# Designing a nanobody against a Pseudomonadota cytoplasmic protein

The target is a cytoplasmic protein from Pseudomonadota, possibly one domain of it.

Target sequence: MNPDILEKLVTMKMPFGKHAGRALADLPGNYLAWFAREGFPKSELGQLLELMHTLDHNGLRGLLAPIQKAHGMTSRLREND

Starting nanobody, numbered sequentially along the chain: QVQLVESGGGLVQAGGSLRLSCAASGSISNILMMGWYRQAPGKQRELVATIISGGILIYADSVKGRFTISRDNAKNTVYLQMNSLKPEDTAVYYCRHLLYRGGILYDYWGQGTQVTVSS

Predicted starting complex, target first:
Amino acid sequence: MNPDILEKLVTMKMPFGKHAGRALADLPGNYLAWFAREGFPKSELGQLLELMHTLDHNGLRGLLAPIQKAHGMTSRLREND
Amino acid sequence: QVQLVESGGGLVQAGGSLRLSCAASGSISNILMMGWYRQAPGKQRELVATIISGGILIYADSVKGRFTISRDNAKNTVYLQMNSLKPEDTAVYYCRHLLYRGGILYDYWGQGTQVTVSS
């Protein structure tokens, strides 16, 4: 079992498609909804996309902001890169 | 079905300490997060401290070094130890548990407990 799937939403990048390279937590809601209609991949990525869609659909995307801030070493590194 | 029962709030002088408890009843498997939020008059509810899946602890900047979140898995209880309290910590404190099972989120909140810090 993956012990921290919320952190993975913040750190994992979309590996393909229109939004490749964006953190899963930053994917637009309509993009996630497209996967919900067409089917999520049967993989860890698919499970994370489904969770992200579920959070977004329930108005809980804001839950991730403190996690994004707490993961700030990555954010600070991006700003310095 | 999950119920969250909070205790430990009250009136305390600045510099004092309080310990909040949140006991969960019912099935609490598949926890994504558990933690404490607060809402002061005229302000939006904000995260204070949370334990997310995997045991990672996250604190608001305003409480780091003063507040400590912990859990007792045997008692299904989450604690918030609040030290060096300030008047700006005055708020209603809410316990929250978020569960994710079968593709469905279950978002539970306690009733809230008042913490008042006098100067």
């Amino acid at each position: 079992m993956n012990p921290d799937i919320l952190e993975k939403l913040v750190t994992m990048k979309m590996p393909f498609g229109k939004h490749a390279g964006r953190a899963l937590a930053d994917l637009p809601g309509n993009y996630l909804a497209w996967f919900a209609r067409e089917g999520f991949p049967k993989s860890e990525l698919g499970q994370l996309l489904e969770l992200m869609h579920t959070l977004d659909h329930n108005g809980l995307r804001g839950l991730l902001a403190p996690i994004q801030k707490a993961h700030g070493m990555t954010s600070r590194l991006r700003e310095n890169d | 079905q999950v119920q969250l029962v909070e205790s430990g709030g009250g009136l305390v002088q600045a510099g004092g300490s309080l310990r909040l408890s949140c006991a969960a009843s019912g099935s609490i498997s598949n926890i994504l997060m558990m933690g404490w939020y607060r809402q002061a008059p005229g302000k939006q509810r904000e995260l204070v401290a949370t334990i997310i899946s995997g045991g990672i602890l996250i604190y608001a900047d305003s409480v780091k070094g003063r507040f400590t979140i912990s859990r007792d898995n045997a008692k299904n209880t989450v604690y918030l130890q609040m030290n060096s309290l300030k008047p700006e910590d005055t708020a209603v404190y809410y316990c929250r548990h978020l569960l994710y099972r079968g593709g469905i989120l279950y978002d539970y909140w306690g009733q809230g407990t008042q913490v008042t810090v006098s100067s």

Every structure and every verdict on binding here is computed; none has been tested in an experiment.

## Ser53Leu/Ile56Phe

We begin with two mutations in CDR2, Ser53Leu and Ile56Phe. Together they are predicted to improve binding, so this design becomes the incumbent. Ser53 hydrogen-bonds to the target's Asp4; Leu53 instead lies against target Met1, Pro3 and Leu6. Ile56 meets only target Glu7, while Phe56 also reaches target Ile67 and Ala70. The pose shifts a little, and the pair is not separated. A likely reason is that larger apolar side chains bury more of this greasy surface.

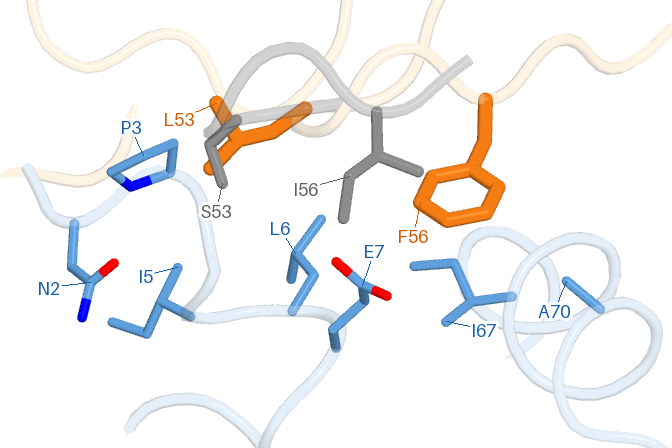
Ser53Leu/Ile56Phe near target Asn2, Pro3, Ile5, Leu6, Glu7, Ile67 and Ala70, with the old side chains gray, the new ones orange and the target's residues blue. Only one of the repeated predictions is pictured each time, with dashes for its possible hydrogen bonds; the discussion ignores those that don't recur across predictions.

## Asn30Leu/Gly103Glu

Next come Asn30Leu in CDR1 and Gly103Glu in CDR3. The pair is predicted to impair binding, and the incumbent stays. Leu30 keeps the contact Asn30 has with target Met1. At 103, glycine makes little contact with the target, whereas Glu103 sits against target Glu50. Two negative charges side by side probably repel, though the trial cannot show how much of the loss belongs to either mutation.

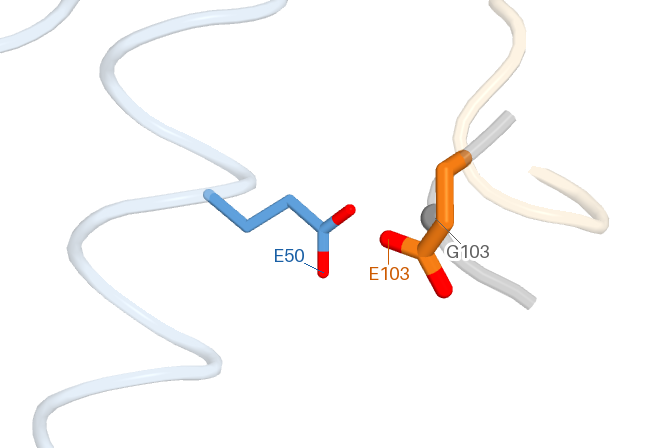
Gly103Glu and the target's Glu50.

## Phe56Ile/Tyr100Ser

This trial puts isoleucine back at 56 in CDR2 and places serine at 100 in CDR3. It is predicted to impair binding severely, and the incumbent stays. In the incumbent, Phe56 covers target Glu7, Ile67 and Ala70, and Tyr100 rests on target Leu51 and Thr54. The variant yields no pose reliable enough to read contacts from. Both positions lose an aromatic ring, which may be why, but we can't divide the blame.

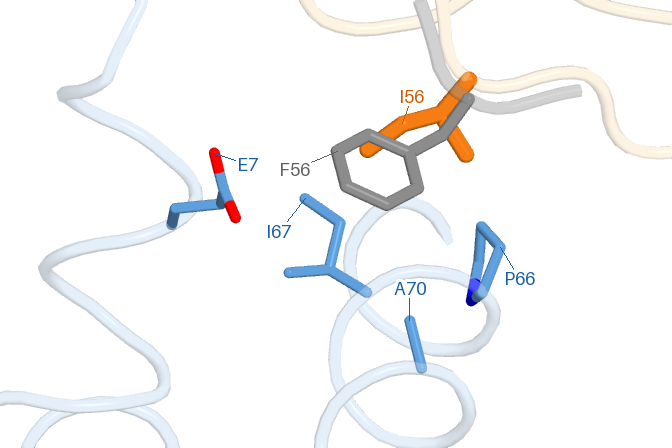
Phe56Ile, laid onto the earlier design's pose, near target Glu7, Pro66, Ile67 and Ala70.

## Asn30Ile/Gly54Leu

Here the mutations are Asn30Ile in CDR1 and Gly54Leu in CDR2. The result is predicted to impair binding by a large margin, so nothing is carried forward. Ile30 touches target Met1 and Leu6, and Leu54 gains target Glu7 and Ile67, where Gly54 only grazes Pro3. Yet the binder's Leu32 lets go of target Met1 and Leu6, and Met33 loses target Leu63. Perhaps the added bulk displaces neighbors that already fit.

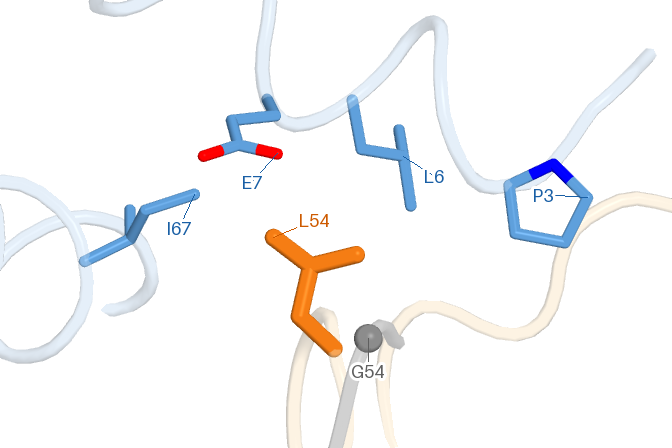
Gly54Leu near target Pro3, Leu6, Glu7 and Ile67.

## Leu53Phe

Now a single mutation in CDR2, Leu53Phe. It is predicted to impair binding badly, and the incumbent keeps its leucine. Leu53 touches target Met1, Pro3 and Leu6; Phe53 holds Met1 and Pro3, picks up Asn2 and loses Leu6. The ring may simply be too large for this spot, but so modest a change in contacts does not fully account for so large a drop.

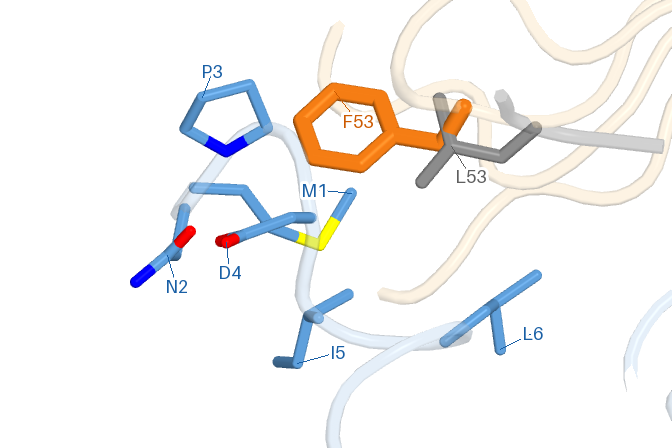
Leu53Phe near target Met1, Asn2, Pro3, Asp4, Ile5 and Leu6.

## Ile58Met

Another single mutation, Ile58Met, sits at the end of CDR2. It is predicted to improve binding, and Met58 joins the incumbent. Before and after, the residue lies against target Pro66, so the contacts don't explain the gain. Methionine's longer, more flexible chain may settle better on this apolar patch, but that is only a guess.

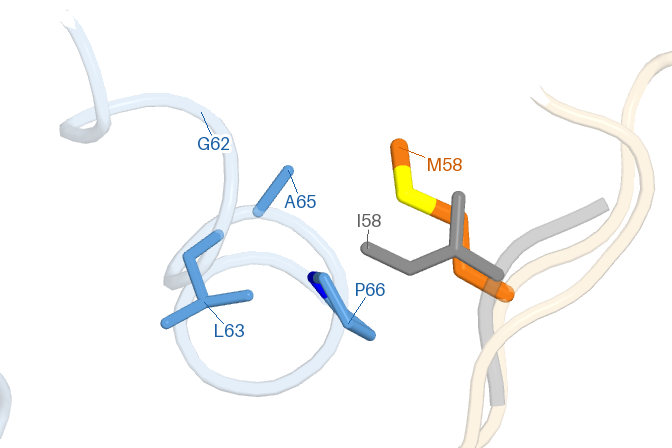
Ile58Met near target Gly62, Leu63, Ala65 and Pro66.

## Leu53Lys/Leu98Thr

We return to 53 with Leu53Lys, joined by Leu98Thr in CDR3. The pair is predicted to impair binding, and the incumbent stands. Lys53 forms a salt bridge with target Asp4 and touches Ile5, but gives up Pro3 and Leu6. Leu98 rests on target Leu60; Thr98 hardly meets it. Elsewhere, Asn30 loses target Met1 and Ile52 loses target Ile67. The new salt bridge apparently doesn't repay the lost apolar contact.

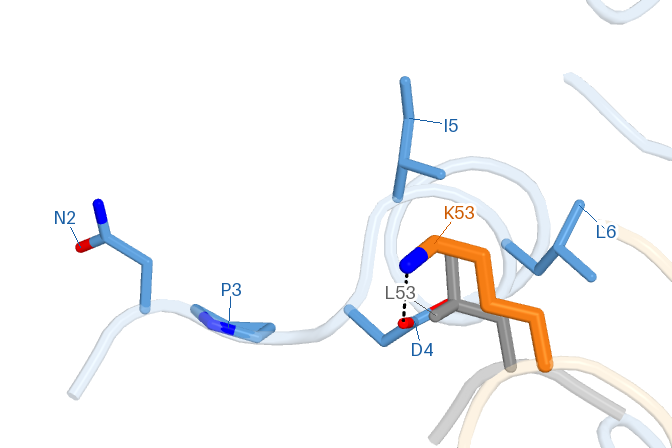
Leu53Lys near target Asn2, Pro3, Asp4, Ile5 and Leu6.

## Ile52Leu/Leu57Ile

These two mutations, Ile52Leu and Leu57Ile, rearrange apolar side chains within CDR2. The pair is predicted to improve binding and becomes the incumbent. Position 52 meets target Leu63, Pro66 and Ile67 with either residue, and position 57 stays at the margin near Pro66. Leu53 even loses its contact with target Leu6. The contacts give no reason for the gain, and the two mutations are never tried apart.

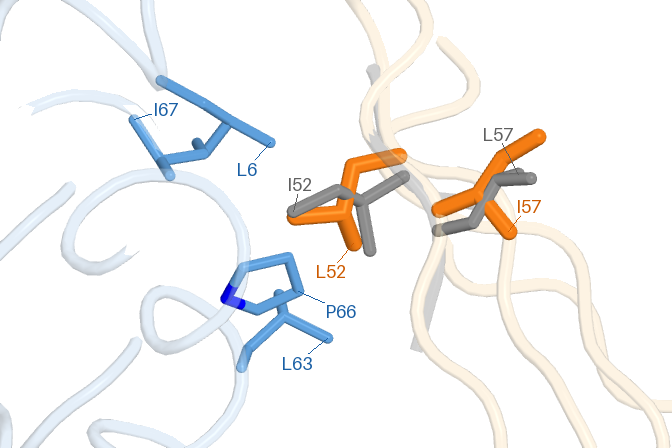
Ile52Leu/Leu57Ile near target Leu6, Leu63, Pro66 and Ile67.

## Leu32Asp/Leu98Pro

This trial combines Leu32Asp in CDR1 with Leu98Pro in CDR3. It is predicted to impair binding severely, and the incumbent remains. Leu32 covers target Met1 and Leu6, and Leu98 covers target Leu60 and Leu63. With both replaced, no trustworthy pose emerges. A charged aspartate suits such an apolar patch poorly, which may contribute, but the proline's share is unknown.

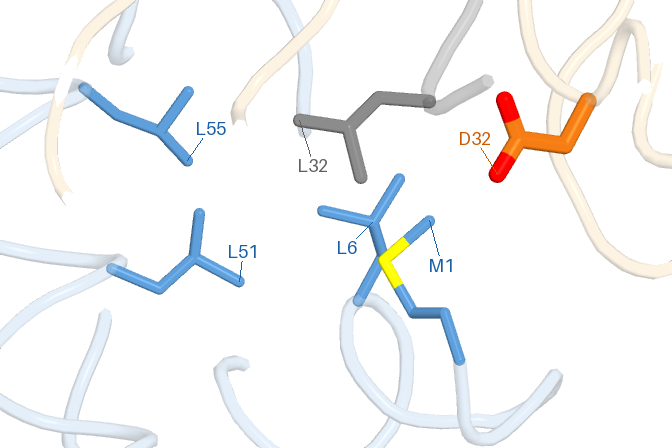
Leu32Asp, laid onto the earlier design's pose, near target Met1, Leu6, Leu51 and Leu55.

## Leu52Gln/Leu53Gly

Two neighbors in CDR2 change here, Leu52Gln and Leu53Gly. They are predicted to impair binding by a wide margin, and neither is kept. Leu52 sits firmly on target Leu63, Pro66 and Ile67; Gln52 makes only fleeting contacts. Gly53 has no side chain to cover target Met1 and Pro3, though its backbone hydrogen-bonds with the backbone of Pro3. The pose shifts, and Phe56 loses target Ala70. Lost apolar cover is the likely theme.

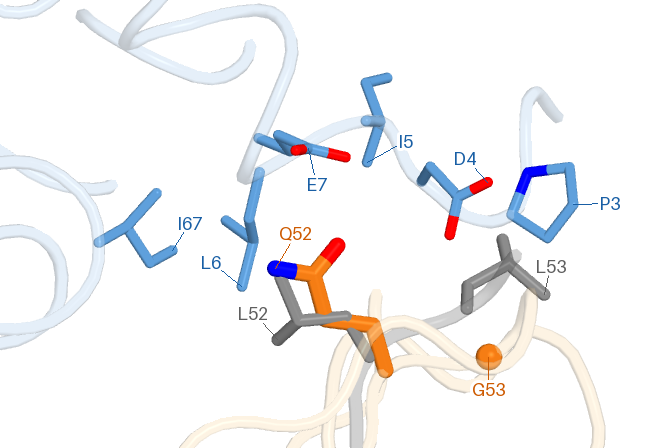
Leu52Gln/Leu53Gly, with the old binder laid onto the new pose, near target Pro3, Asp4, Ile5, Leu6, Glu7 and Ile67.

## Leu98Asn/Gly103Asn

Both mutations fall in CDR3, Leu98Asn and Gly103Asn. The pair is predicted to impair binding strongly, so the incumbent holds. Leu98 lies on target Leu60 and Leu63, while Gly103 makes only slight contact with target Glu50 and Thr54. The variant has no dependable pose. Polar asparagine is a poor match for the two target leucines, a plausible factor, though Asn103 may matter as well.

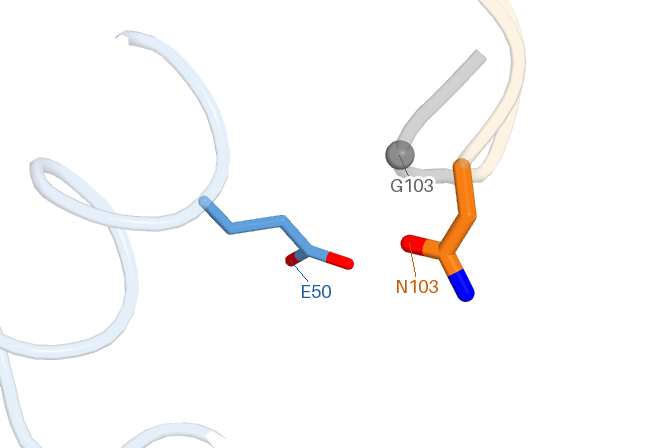
Gly103Asn, laid onto the earlier design's pose, and the target's Glu50.

## Leu98Thr/Tyr100Arg

CDR3 again, with Leu98Thr and Tyr100Arg. This too is predicted to impair binding greatly, and the incumbent is unchanged. Thr98 hydrogen-bonds to target Asn58. Arg100 forms a salt bridge with target Glu50, hydrogen-bonds to the backbone of target Ala36 and touches Phe40. But the binder now sits in a different pose. The new polar bonds seem not to make up for the apolar contacts left behind.

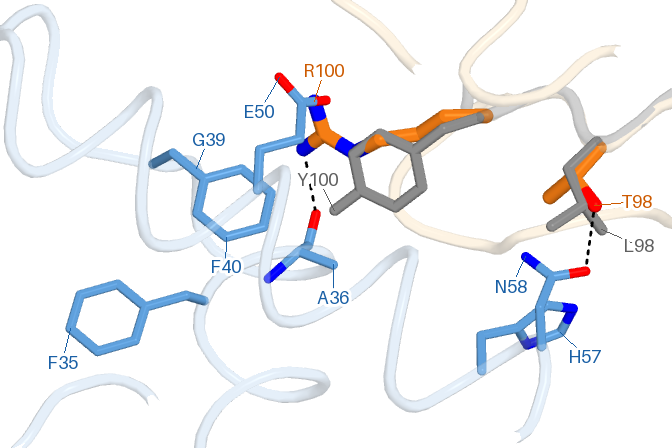
Leu98Thr/Tyr100Arg, with the old binder laid onto the new pose, near target Phe35, Ala36, Gly39, Phe40, Glu50, His57 and Asn58.

## Ile31Val

A single, gentle mutation in CDR1, Ile31Val, leaves predicted binding about the same. It is not carried forward. Ile31 only brushes target Met1, and Val31 does likewise. Trimming a little bulk from a side chain at the edge would be expected to matter little.

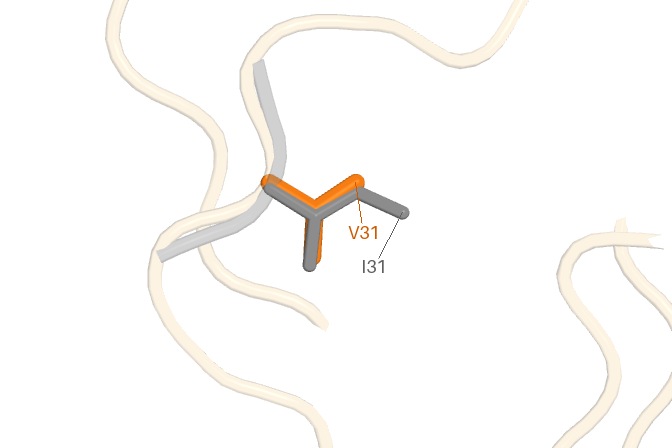
Ile31Val, with no target residue close enough to be drawn.

## Leu32Ala/Leu53Thr

Now Leu32Ala in CDR1 is paired with Leu53Thr in CDR2. The combination is predicted to impair binding heavily, and the incumbent stays. Ala32 keeps target Leu6 but drops Met1. Thr53 loses Met1 and Pro3, although its backbone hydrogen-bonds to target Asp4. The pose shifts, and Leu52 trades target Leu63 and Pro66 for Leu6. Smaller side chains probably cover less of the apolar surface.

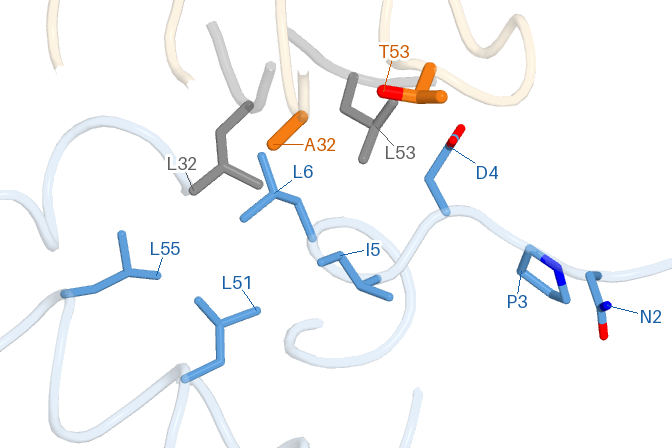
Leu32Ala/Leu53Thr near target Asn2, Pro3, Asp4, Ile5, Leu6, Leu51 and Leu55.

## Leu52Gln/Tyr100His

Leu52Gln returns, this time with Tyr100His in CDR3. Binding is again predicted to be much impaired, and the incumbent stays. Gln52 holds target Leu63 but loses Pro66 and Ile67. His100 still touches target Leu51 and Thr54, just as Tyr100 does. The polar glutamine on an apolar patch is the more visible flaw, yet histidine's part cannot be ruled out.

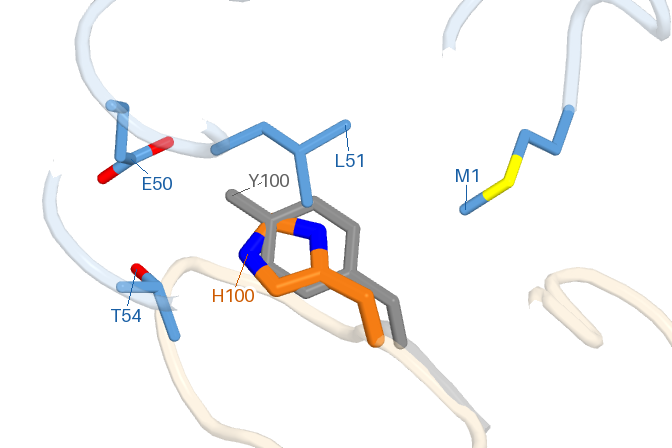
Tyr100His near target Met1, Glu50, Leu51 and Thr54.

## Phe56Ile/Tyr100Val

Phe56Ile also comes back, now beside Tyr100Val. The pair is predicted to impair binding severely, and both aromatics stay in the incumbent. Ile56 touches target Pro66 and Ile67 but gives up Glu7 and Ala70. Val100 keeps target Leu51 and Thr54. Losing two aromatic rings may weaken the fit, though the surviving contacts don't explain the size of the fall.

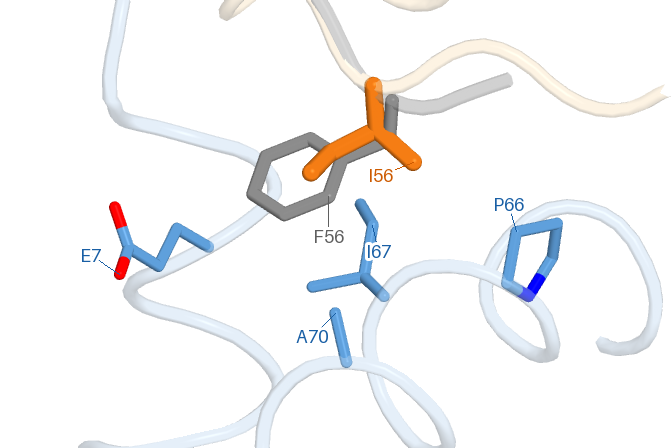
Phe56Ile near target Glu7, Pro66, Ile67 and Ala70.

## Arg96Trp/Gly103Ser

This trial changes CDR3 at two places, Arg96Trp and Gly103Ser. It is predicted to impair binding by a large margin, and the incumbent stands. Arg96 scarcely meets target Leu60, and Gly103 is only loosely near target Glu50 and Thr54. The variant gives no pose we can rely on, so the contacts offer no explanation.

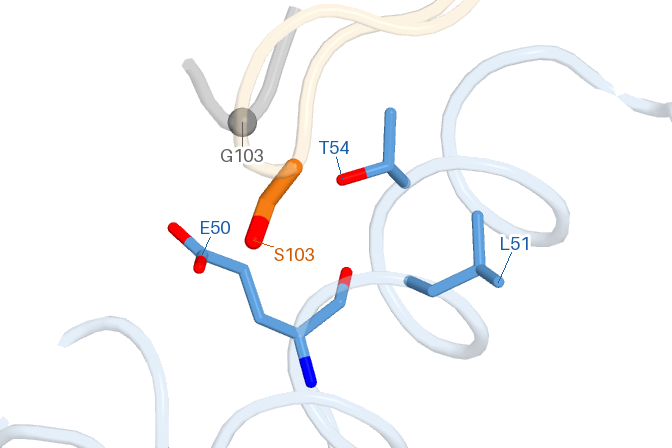
Gly103Ser, laid onto the earlier design's pose, near target Glu50, Leu51 and Thr54.

## The overall best design

The best design is the incumbent set by Ile52Leu/Leu57Ile. It carries Ile52Leu, Ser53Leu, Ile56Phe, Leu57Ile and Ile58Met, and its predicted binding is far better than the start's.

Best nanobody: QVQLVESGGGLVQAGGSLRLSCAASGSISNILMMGWYRQAPGKQRELVATILLGGFIMYADSVKGRFTISRDNAKNTVYLQMNSLKPEDTAVYYCRHLLYRGGILYDYWGQGTQVTVSS

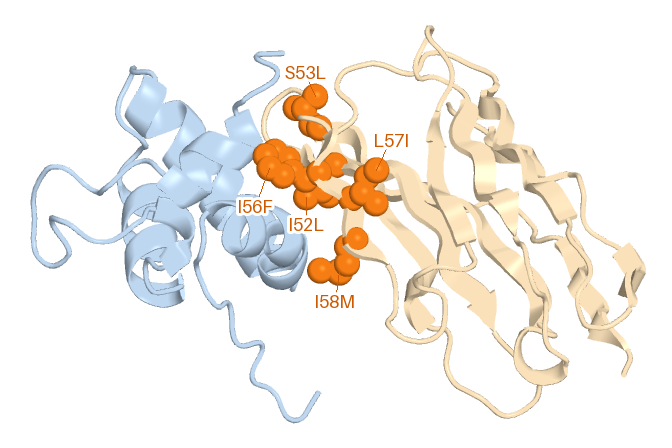
The whole final complex, target pale blue and binder pale orange, with the side chains that differ from the start as orange spheres.

## What this target wants from a binder

The predictions favor an apolar binding face. In CDR2, they favor leucine at 53, against target Met1 and Pro3: phenylalanine alone does far worse, and lysine, glycine and threonine all lose in pairs. Methionine at 58, near target Pro66, is the one gain seen in isolation. Leucine at 52 and phenylalanine at 56 sit in the best design, but both arrived with partners.

In CDR1, leucine at 32 covers target Met1 and Leu6, and pairs carrying aspartate or alanine there lose. Position 31 tolerates valine. In CDR3, leucine at 98 meets target Leu60 and Leu63, and tyrosine at 100 meets Leu51 and Thr54. Every replacement tried at either position loses, though always in company.

What to avoid, then, is polar or charged groups facing the target's apolar patches, even when they gain a hydrogen bond or salt bridge. Extra bulk at 53 is also disfavored, and probably at 54. Glycine at 103 is best left alone, especially with target Glu50 close to any added acid.